Shaping a minibinder against protocatechuate 3,4-dioxygenase subunit alpha

The starting design is a 63-residue minibinder that lays a four-stranded sheet and its C-terminal loop against the alpha subunit of protocatechuate 3,4-dioxygenase from Streptosporangium. Every structure, and the effect of every sequence change, is inferred from computational prediction rather than measured.

Target sequence: MPAPSLPPTPSQTVGPFFAYALPYAEGPFAVSEDHPDAIELHGRVLDGAGEPVPDALLEICQPGLFGRCPTEADGSYRFRTARPDTYIPLLVFARGLLKPVWTRVYLTGDAPFLAGLDPVRRGTLVASPSGERSYRFDVRLQGDRETVFLHHVPPRG

Starting design: NEPFTAYFEDEDGNFYVLQRAPSGELKLFEFSDDGDYYEIEDPEEFLRERGLEDYSKLKPFYQ

Predicted complex (target, then binder):
């Protein structure tokens, strides 16, 4: 499938055009294929109209593991990582965001943090099983089902 | 080199994001509060001039 054409230069841009990312070829693969706890995490990044966001970059960070994956033309992304103890932290860069945003990807809905959210907001943080060791998590940047994004947190000290 | 993403702010409230690849390559972006952003061409020099060449002083996102 062809990639979408680059969008027109936004009228608000006052500096040089920027590349969003520092992707690298093995970025999506935080663990080897034969890692005993390996899972696939995949989905799409969508804007407020439900349209794909083709120029986004996602990062995951788990203890000792890091992944970085740009979206495809259809907004899709995927990672191979390890099953988390609690959640997978997910950072998102995208056109139209003033700053990168981060969220948590839970594989089950029973975590204590989720109990403090109303059911609609809770649902935005729980990935859906899509295979034996595969989970789907869509990121919605705006709209009724906007993903819950968190504030930046200082390093644990 | 371990890859990472970290951030910091300056006294004027400008927000910066530093990315590193396994090669050791760095990219540094400044995000202004009026919606613009740009890449800083020499991240190592920028960080050195501000006493931030020790990346442990930067904040990771995932915590």
């Amino acid at each position: 499938m062809p990639a979408p054409s680059l969008p027109p230069t936004p009228s608000q841009t006052v500096g040089p055009f920027f590349a969003y990312a520092l992707p690298y070829a093995e970025g999506p693969f935080a663990v080897s294929e034969d890692h005993p706890d390996a899972i696939e995490l995949h989905g799409r990044v969508l804007d407020g109209a439900g349209e794909p966001v083709p120029d986004a970059l996602l990062e995951i960070c788990q203890p000792g593991l890091f992944g970085r994956c740009p979206t495809e033309a259809d907004g899709s992304y995927r990672f191979r990582t390890a099953r988390p103890d609690t959640y997978i932290p997910l950072l998102v860069f995208a056109r139209g965001l003033l700053k990168p945003v981060w969220t948590r990807v839970y594989l089950t809905g029973d975590a204590p943090f989720l109990a403090g959210l109303d059911p609609v907001r809770r649902g935005t943080l729980v990935a859906s099983p899509s295979g034996e060791r595969s989970y789907r998590f869509d990121v919605r940047l705006q709209g009724d089902r906007e993903t819950v994004f968190l504030h930046h947190v200082p390093p644990r000290g | 080199n371990e890859p990472f993403t970290a951030y910091f702010e300056d006294e004027d409230g400008n927000f910066y994001v530093l990315q590193r690849a396994p090669s050791g390559e760095l990219k540094l972006f400044e995000f202004s509060d009026d919606g613009d952003y740009y890449e800083i061409e020499d991240p190592e020099e920028f960080l050195r001039e501000r006493g931030l060449e020790d990346y442990s002083k930067l904040k990771p996102f995932y915590q």

The binder's first strand hydrogen-bonds to target Arg68 through the Phe4 backbone, and to target Glu59 and Arg68 through Thr5. Its second and third strands cover target Leu22, Phe93 and Pro100. Near the C-terminus, binder Phe61 rests on target Leu91, Pro100 and His152, and binder Tyr62 on target Cys61 and Pro89. All replacements below are in the binder.

Round 1 combines Gln19Phe, Ala21Tyr and Tyr62Phe, and the modeled complex suggests tighter binding than at the start. Position 19 gives up a hydrogen bond to target Glu59 and now packs against Arg68 and Phe93 as well as Leu22. Binder Tyr21 keeps alanine's contact with target Leu22, adds Tyr24, and hydrogen-bonds to the target backbone at Ala21 and Leu22. Without its hydroxyl, ring 62 extends its contacts to target Glu59, Ile60, Leu91 and Trp102. Greater burial of nonpolar surface probably helps, but the pose also shifts, and no single replacement can take the credit. All three enter the running best.

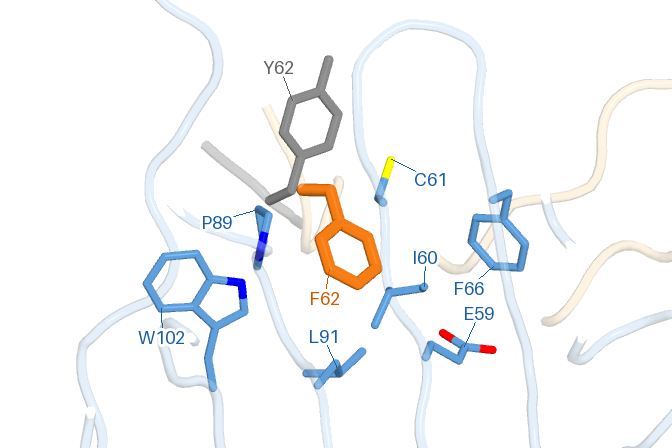
Tyr62Phe, with the old side chain gray, the new one orange, and target residues including Cys61, Pro89, Leu91 and Trp102 blue. In every panel, a dashed line is a polar contact in that particular model; the text follows the consensus of the predictions, so the two can differ.

In round 2, predicted binding strength for the Thr5Ser, Phe19Ala and Tyr21Leu variant is far lower than for the running best. No reliable pose emerges. Removing two rings that cover target Leu22 is a plausible cause.

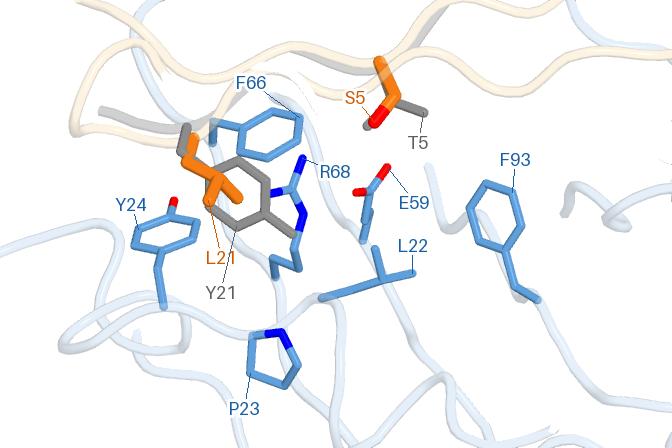
Thr5Ser and Tyr21Leu, overlaid on the earlier pose, with target Leu22, Tyr24, Glu59 and Arg68.

In round 3, the computed effect of Tyr21Leu and Pro60Tyr on binding is strongly detrimental. The binder sits differently, and its Leu21, which has no hydroxyl to offer, loses the hydrogen bonds to the target backbone and only grazes target Tyr24. Position 60 exchanges a marginal touch on target His152 for no lasting contact.

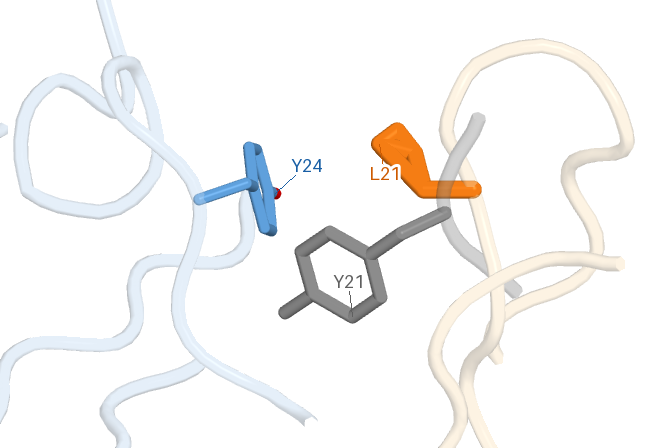
Tyr21Leu beside target Tyr24, with the old binder overlaid on the new pose.

Round 4 brings Tyr21Leu, Pro60Leu and Phe62Tyr, which modeling suggests loosen binding greatly. The binder cannot be placed with confidence. Losing ring 21 and returning a hydroxyl to the largely nonpolar surroundings of position 62 could both contribute.

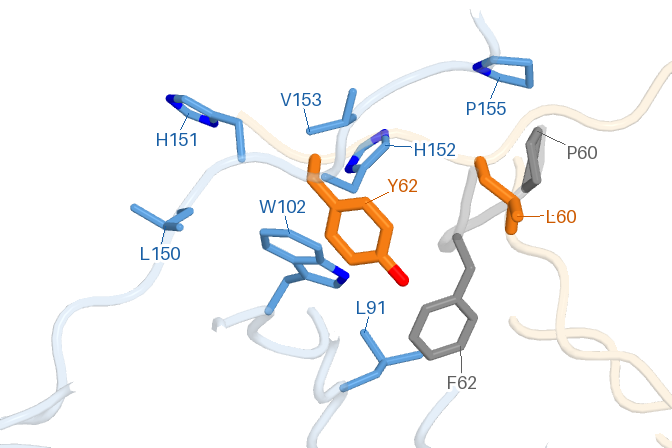
Phe62Tyr and Pro60Leu, overlaid on the earlier pose, with target Leu91, Trp102 and His152.

In round 5, predicted binding for the Arg20Gln variant seems weaker than for the running best. Binder Arg20 only brushes target Arg68, whereas the glutamine makes a backbone hydrogen bond to it, so the contacts do not explain the loss.

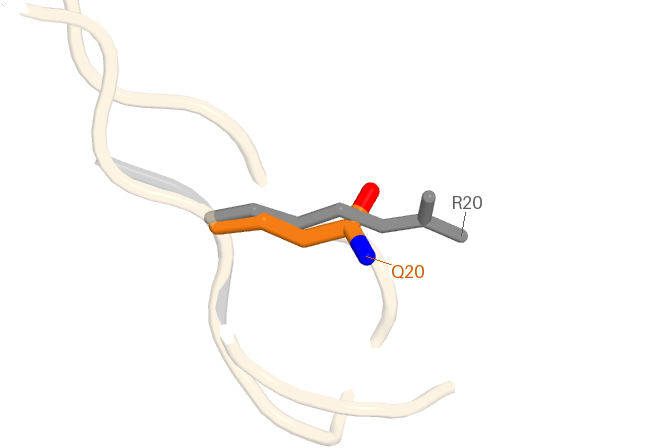
Arg20Gln, with no target residue near enough to draw.

In round 6, Phe19Leu, Lys27Arg and Glu49Gln have a sharply detrimental effect on predicted binding, leaving no dependable pose. Leucine may fill the space among target Leu22, Arg68 and Phe93 less well than a flat ring, and arginine may disturb the hydrogen bond from binder Lys27 to the backbone of target Ala21. Binder Glu49, on the helix, has no steady contact to lose.

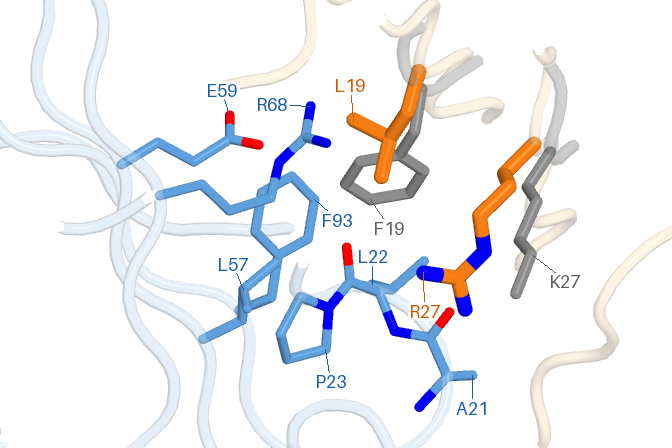
Phe19Leu and Lys27Arg, overlaid on the earlier pose, with target Ala21, Leu22, Arg68 and Phe93.

Round 7 introduces Pro22Ala, Asp33Phe and Ile40Asn, and modeling points to much looser binding. Of these loop residues, only binder Pro22 is well seated beforehand, on target Tyr24, while binder Asp33 skims target Leu98. Losing the rigid proline may matter, but the variant's placement is too uncertain to tell.

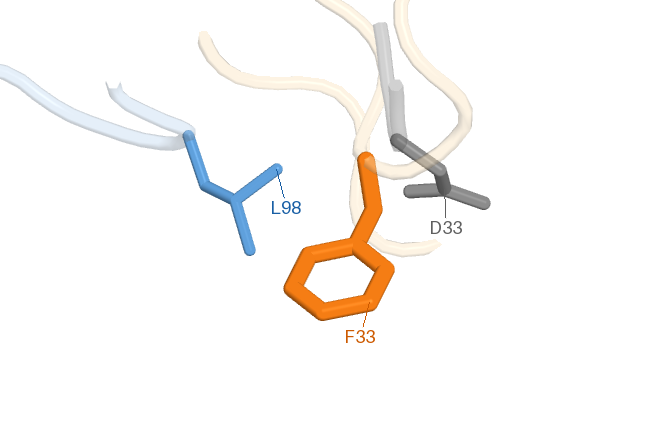
Asp33Phe, overlaid on the earlier pose, beside target Leu98.

In round 8, computed binding strength with Thr5Ser and Arg50Asn seems level with the running best, so neither is kept. Serine preserves the hydrogen bond to target Glu59 but loses the one to Arg68, along with threonine's packing on Glu59 and Phe93. New packing by binder Phe19 and Lys27 may compensate. Position 50 stays out of the interface.

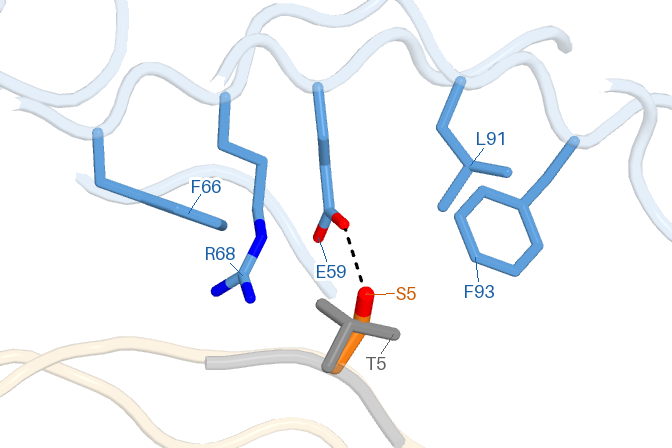
Thr5Ser with target Glu59, Arg68 and Phe93.

In round 9, the expected effect of Phe4Leu, Ile40Val and Phe62Val on binding is severely detrimental, and no trustworthy pose results. Valine is probably too small to span target Cys61, Pro89, Leu91 and Trp102 as ring 62 does, although the change at position 4, whose backbone bonds to target Arg68, may share responsibility.

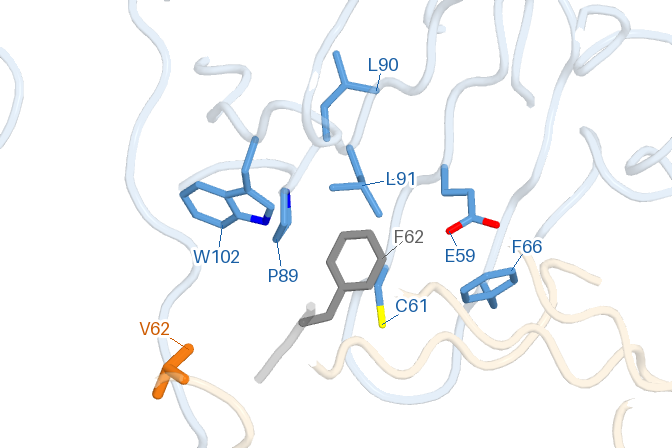
Phe62Val, overlaid on the earlier pose, with target Cys61, Pro89, Leu91 and Trp102.

Round 10 pairs Ala6Arg with Pro60Ser, and the modeled complex suggests tighter binding. Before and after, position 6 has no stable target contact and position 60 merely grazes target His152. However, neighboring binder Phe61 gains a backbone hydrogen bond to target Trp102, perhaps because removing proline lets the loop adjust. Both replacements are carried forward, with their separate contributions unknown.

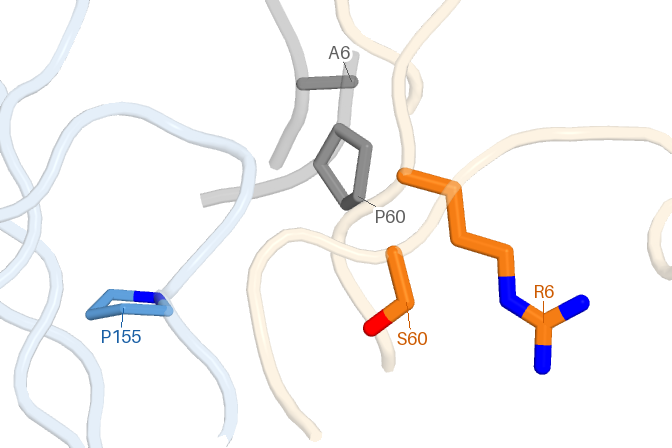
Pro60Ser and Ala6Arg with target Pro155.

In round 11, the Arg20Gln, Tyr21Leu and Phe62Tyr variant is predicted to bind far more weakly than the running best. Its pose is unresolved. Arg20Gln is unfavorable alone in round 5, and the other two alter rings seated on target Leu22 and Tyr24 and around target Pro89, so the costs may accumulate.

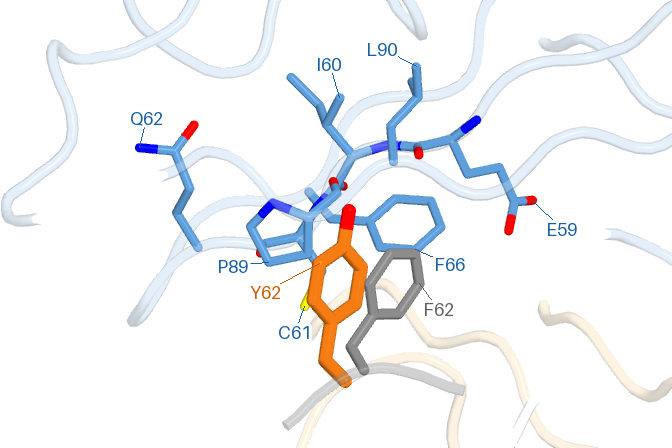
Phe62Tyr, overlaid on the earlier pose, with target Glu59, Cys61 and Pro89.

In round 12, the modeled effect of Phe19Tyr, Tyr37Ile and Phe62Trp on binding is strongly detrimental. Binder Tyr19 hydrogen-bonds to target Glu59 but leaves Leu22 and Phe93. Binder Ile37 adds target Val14 and Ala21 to its Phe18 contact, and binder Trp62 trades target Trp102 for Leu90. The pose shifts, and binder Phe4 and Thr5 lose their hydrogen bonds to target Arg68, suggesting that the bulkier rings fit only at the first strand's expense.

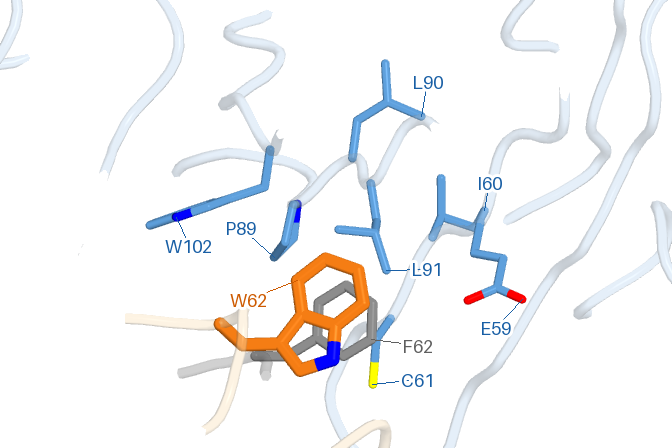
Phe62Trp with target Cys61, Pro89, Leu90, Leu91 and Trp102.

In round 13, the modeled complex suggests that Tyr37Trp leaves binding essentially unchanged. The larger ring keeps target Phe18 and adds Pro16, but binder Tyr7 leaves target His152 and binder Phe61 loses its bond to target Trp102. Gains and losses may cancel, and tyrosine stays.

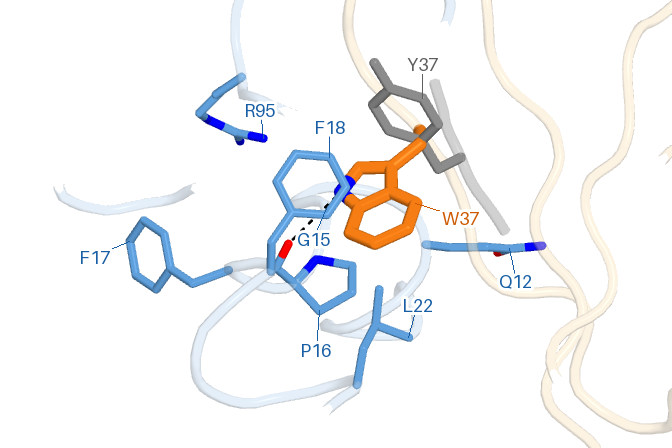
Tyr37Trp with target Pro16, Phe17 and Phe18.

In round 14, predicted binding strength for the Glu2Phe variant is higher than for the running best. Glutamate makes no lasting contact, whereas phenylalanine lies against target Gly64, Leu65 and Phe66, a nonpolar patch that probably suits a ring better than a charge. Elsewhere, binder Phe62 gains target Leu90, and binder Tyr7 loses target His152. The replacement is kept.

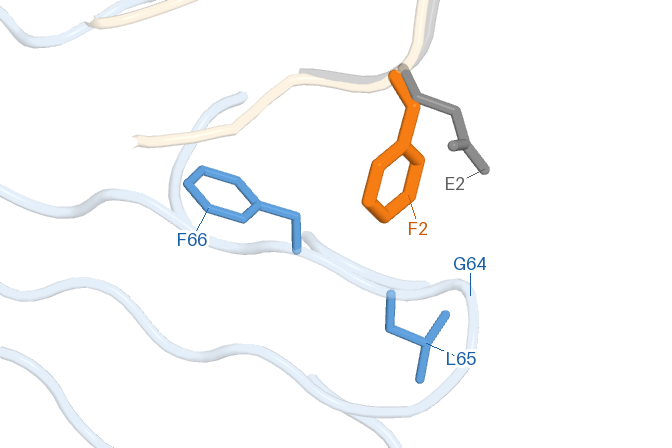
Glu2Phe with target Gly64, Leu65 and Phe66.

In round 15, Tyr21Trp, Pro22Ser and Lys59Val are highly detrimental to computed binding, and the binder finds no convincing placement. Its Tyr21 and Pro22 both rest on target Tyr24, so changing them together may dismantle that patch. Binder Lys59 has no regular partner on the target.

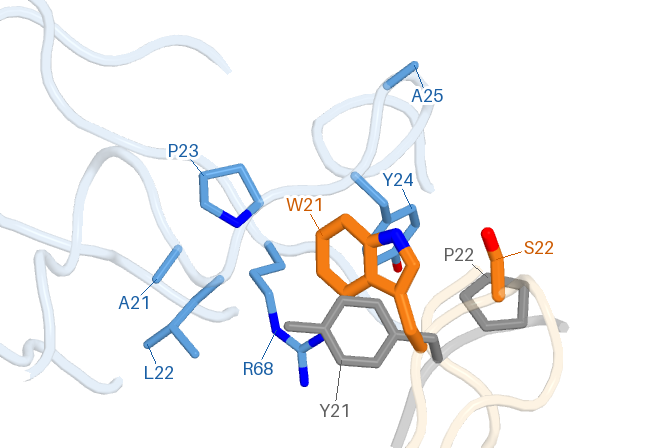
Tyr21Trp and Pro22Ser, overlaid on the earlier pose, with target Leu22, Pro23 and Tyr24.

In round 16, modeling suggests that Phe29Ile does not appreciably change binding. Isoleucine retains target Leu22 and also reaches Phe17, so a branched nonpolar side chain apparently serves as well as a ring here. The running best keeps phenylalanine.

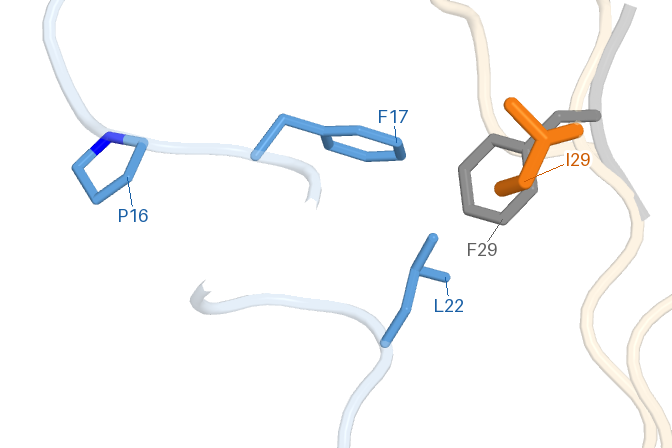
Phe29Ile with target Pro16, Phe17 and Leu22.

In round 17, expected binding strength for Phe61Met is far lower than for the running best. Both side chains touch target Leu91 and Pro100, so the contacts alone do not explain the drop. A rigid ring may cover that surface better than flexible methionine.

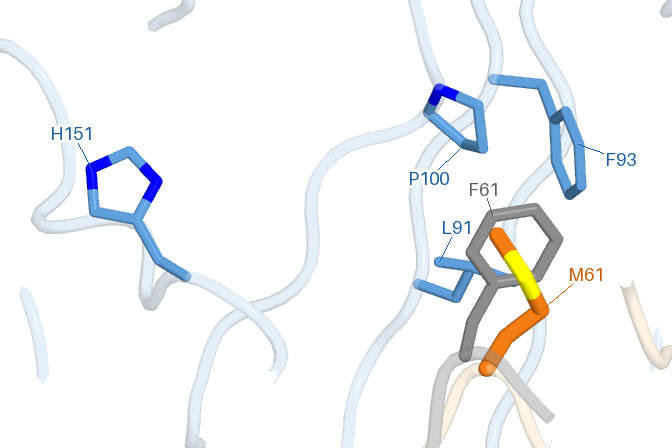
Phe61Met with target Leu91, Phe93 and Pro100.

In round 18, the predicted effect of Val17Leu on binding is strongly detrimental. The side chain moves from target Phe93 to Phe18 and Pro100. Binder Phe19 and Phe29 also pick up target Phe18, but binder Phe4 loses its bond to target Arg68, and binder Thr5 and Phe15 lose packing. The longer leucine seems to disturb the seating of the whole sheet.

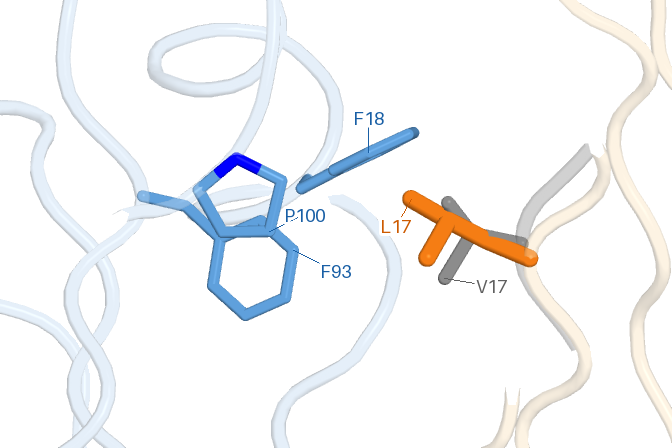
Val17Leu with target Phe18, Phe93 and Pro100.

Round 19 joins Phe4Ser and Asp33Glu, and the modeled complex suggests much looser binding. Position 4 keeps its backbone bond to target Arg68, and position 33 still skims target Leu98. Binder Arg20 gains a backbone bond to target Arg68, while binder Phe62 loses target Leu90. These small changes do not account for so large a loss.

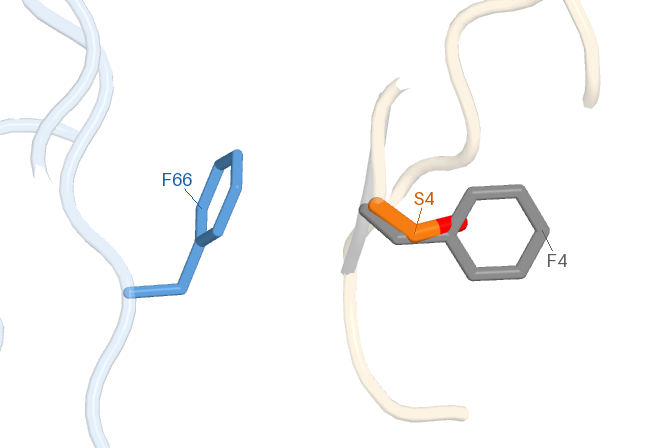
Phe4Ser beside target Phe66.

The best design overall comes from round 14 and carries Glu2Phe, Ala6Arg, Gln19Phe, Ala21Tyr, Pro60Ser and Tyr62Phe. It is predicted to bind far better than the start, with a confidently modeled interface.

Final design: NFPFTRYFEDEDGNFYVLFRYPSGELKLFEFSDDGDYYEIEDPEEFLRERGLEDYSKLKSFFQ

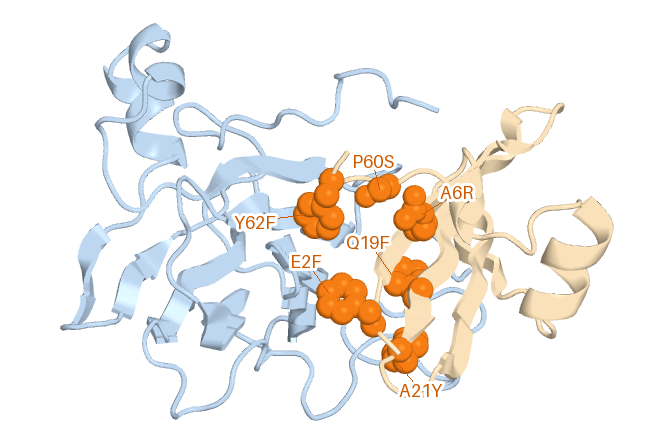
The final complex, with the target pale blue, the binder pale orange, and side chains that differ from the start as orange spheres.

Against this target, the predictions favor aromatic packing around a small polar anchor, in which the binder's position 4 backbone and a hydroxyl side chain at position 5 engage target Arg68 and Glu59. They favor phenylalanine at binder position 2 over target Gly64 to Phe66, at 19 among target Leu22, Arg68 and Phe93, at 61 on target Leu91 and Pro100, and at 62 beside target Cys61 and Pro89. Binder Tyr21 and Pro22 suit the target loop around Tyr24, and compact binder Val17 suits target Phe93. Binder positions 29 and 37 are more forgiving, accepting isoleucine and tryptophan respectively. The clearest replacements to avoid are Val17Leu, Phe61Met and, less severely, Arg20Gln. Departures from the favored rings at 19, 21 and 62, or from binder Phe4 and Pro22, also fare poorly in prediction, although that evidence comes only from combined replacements.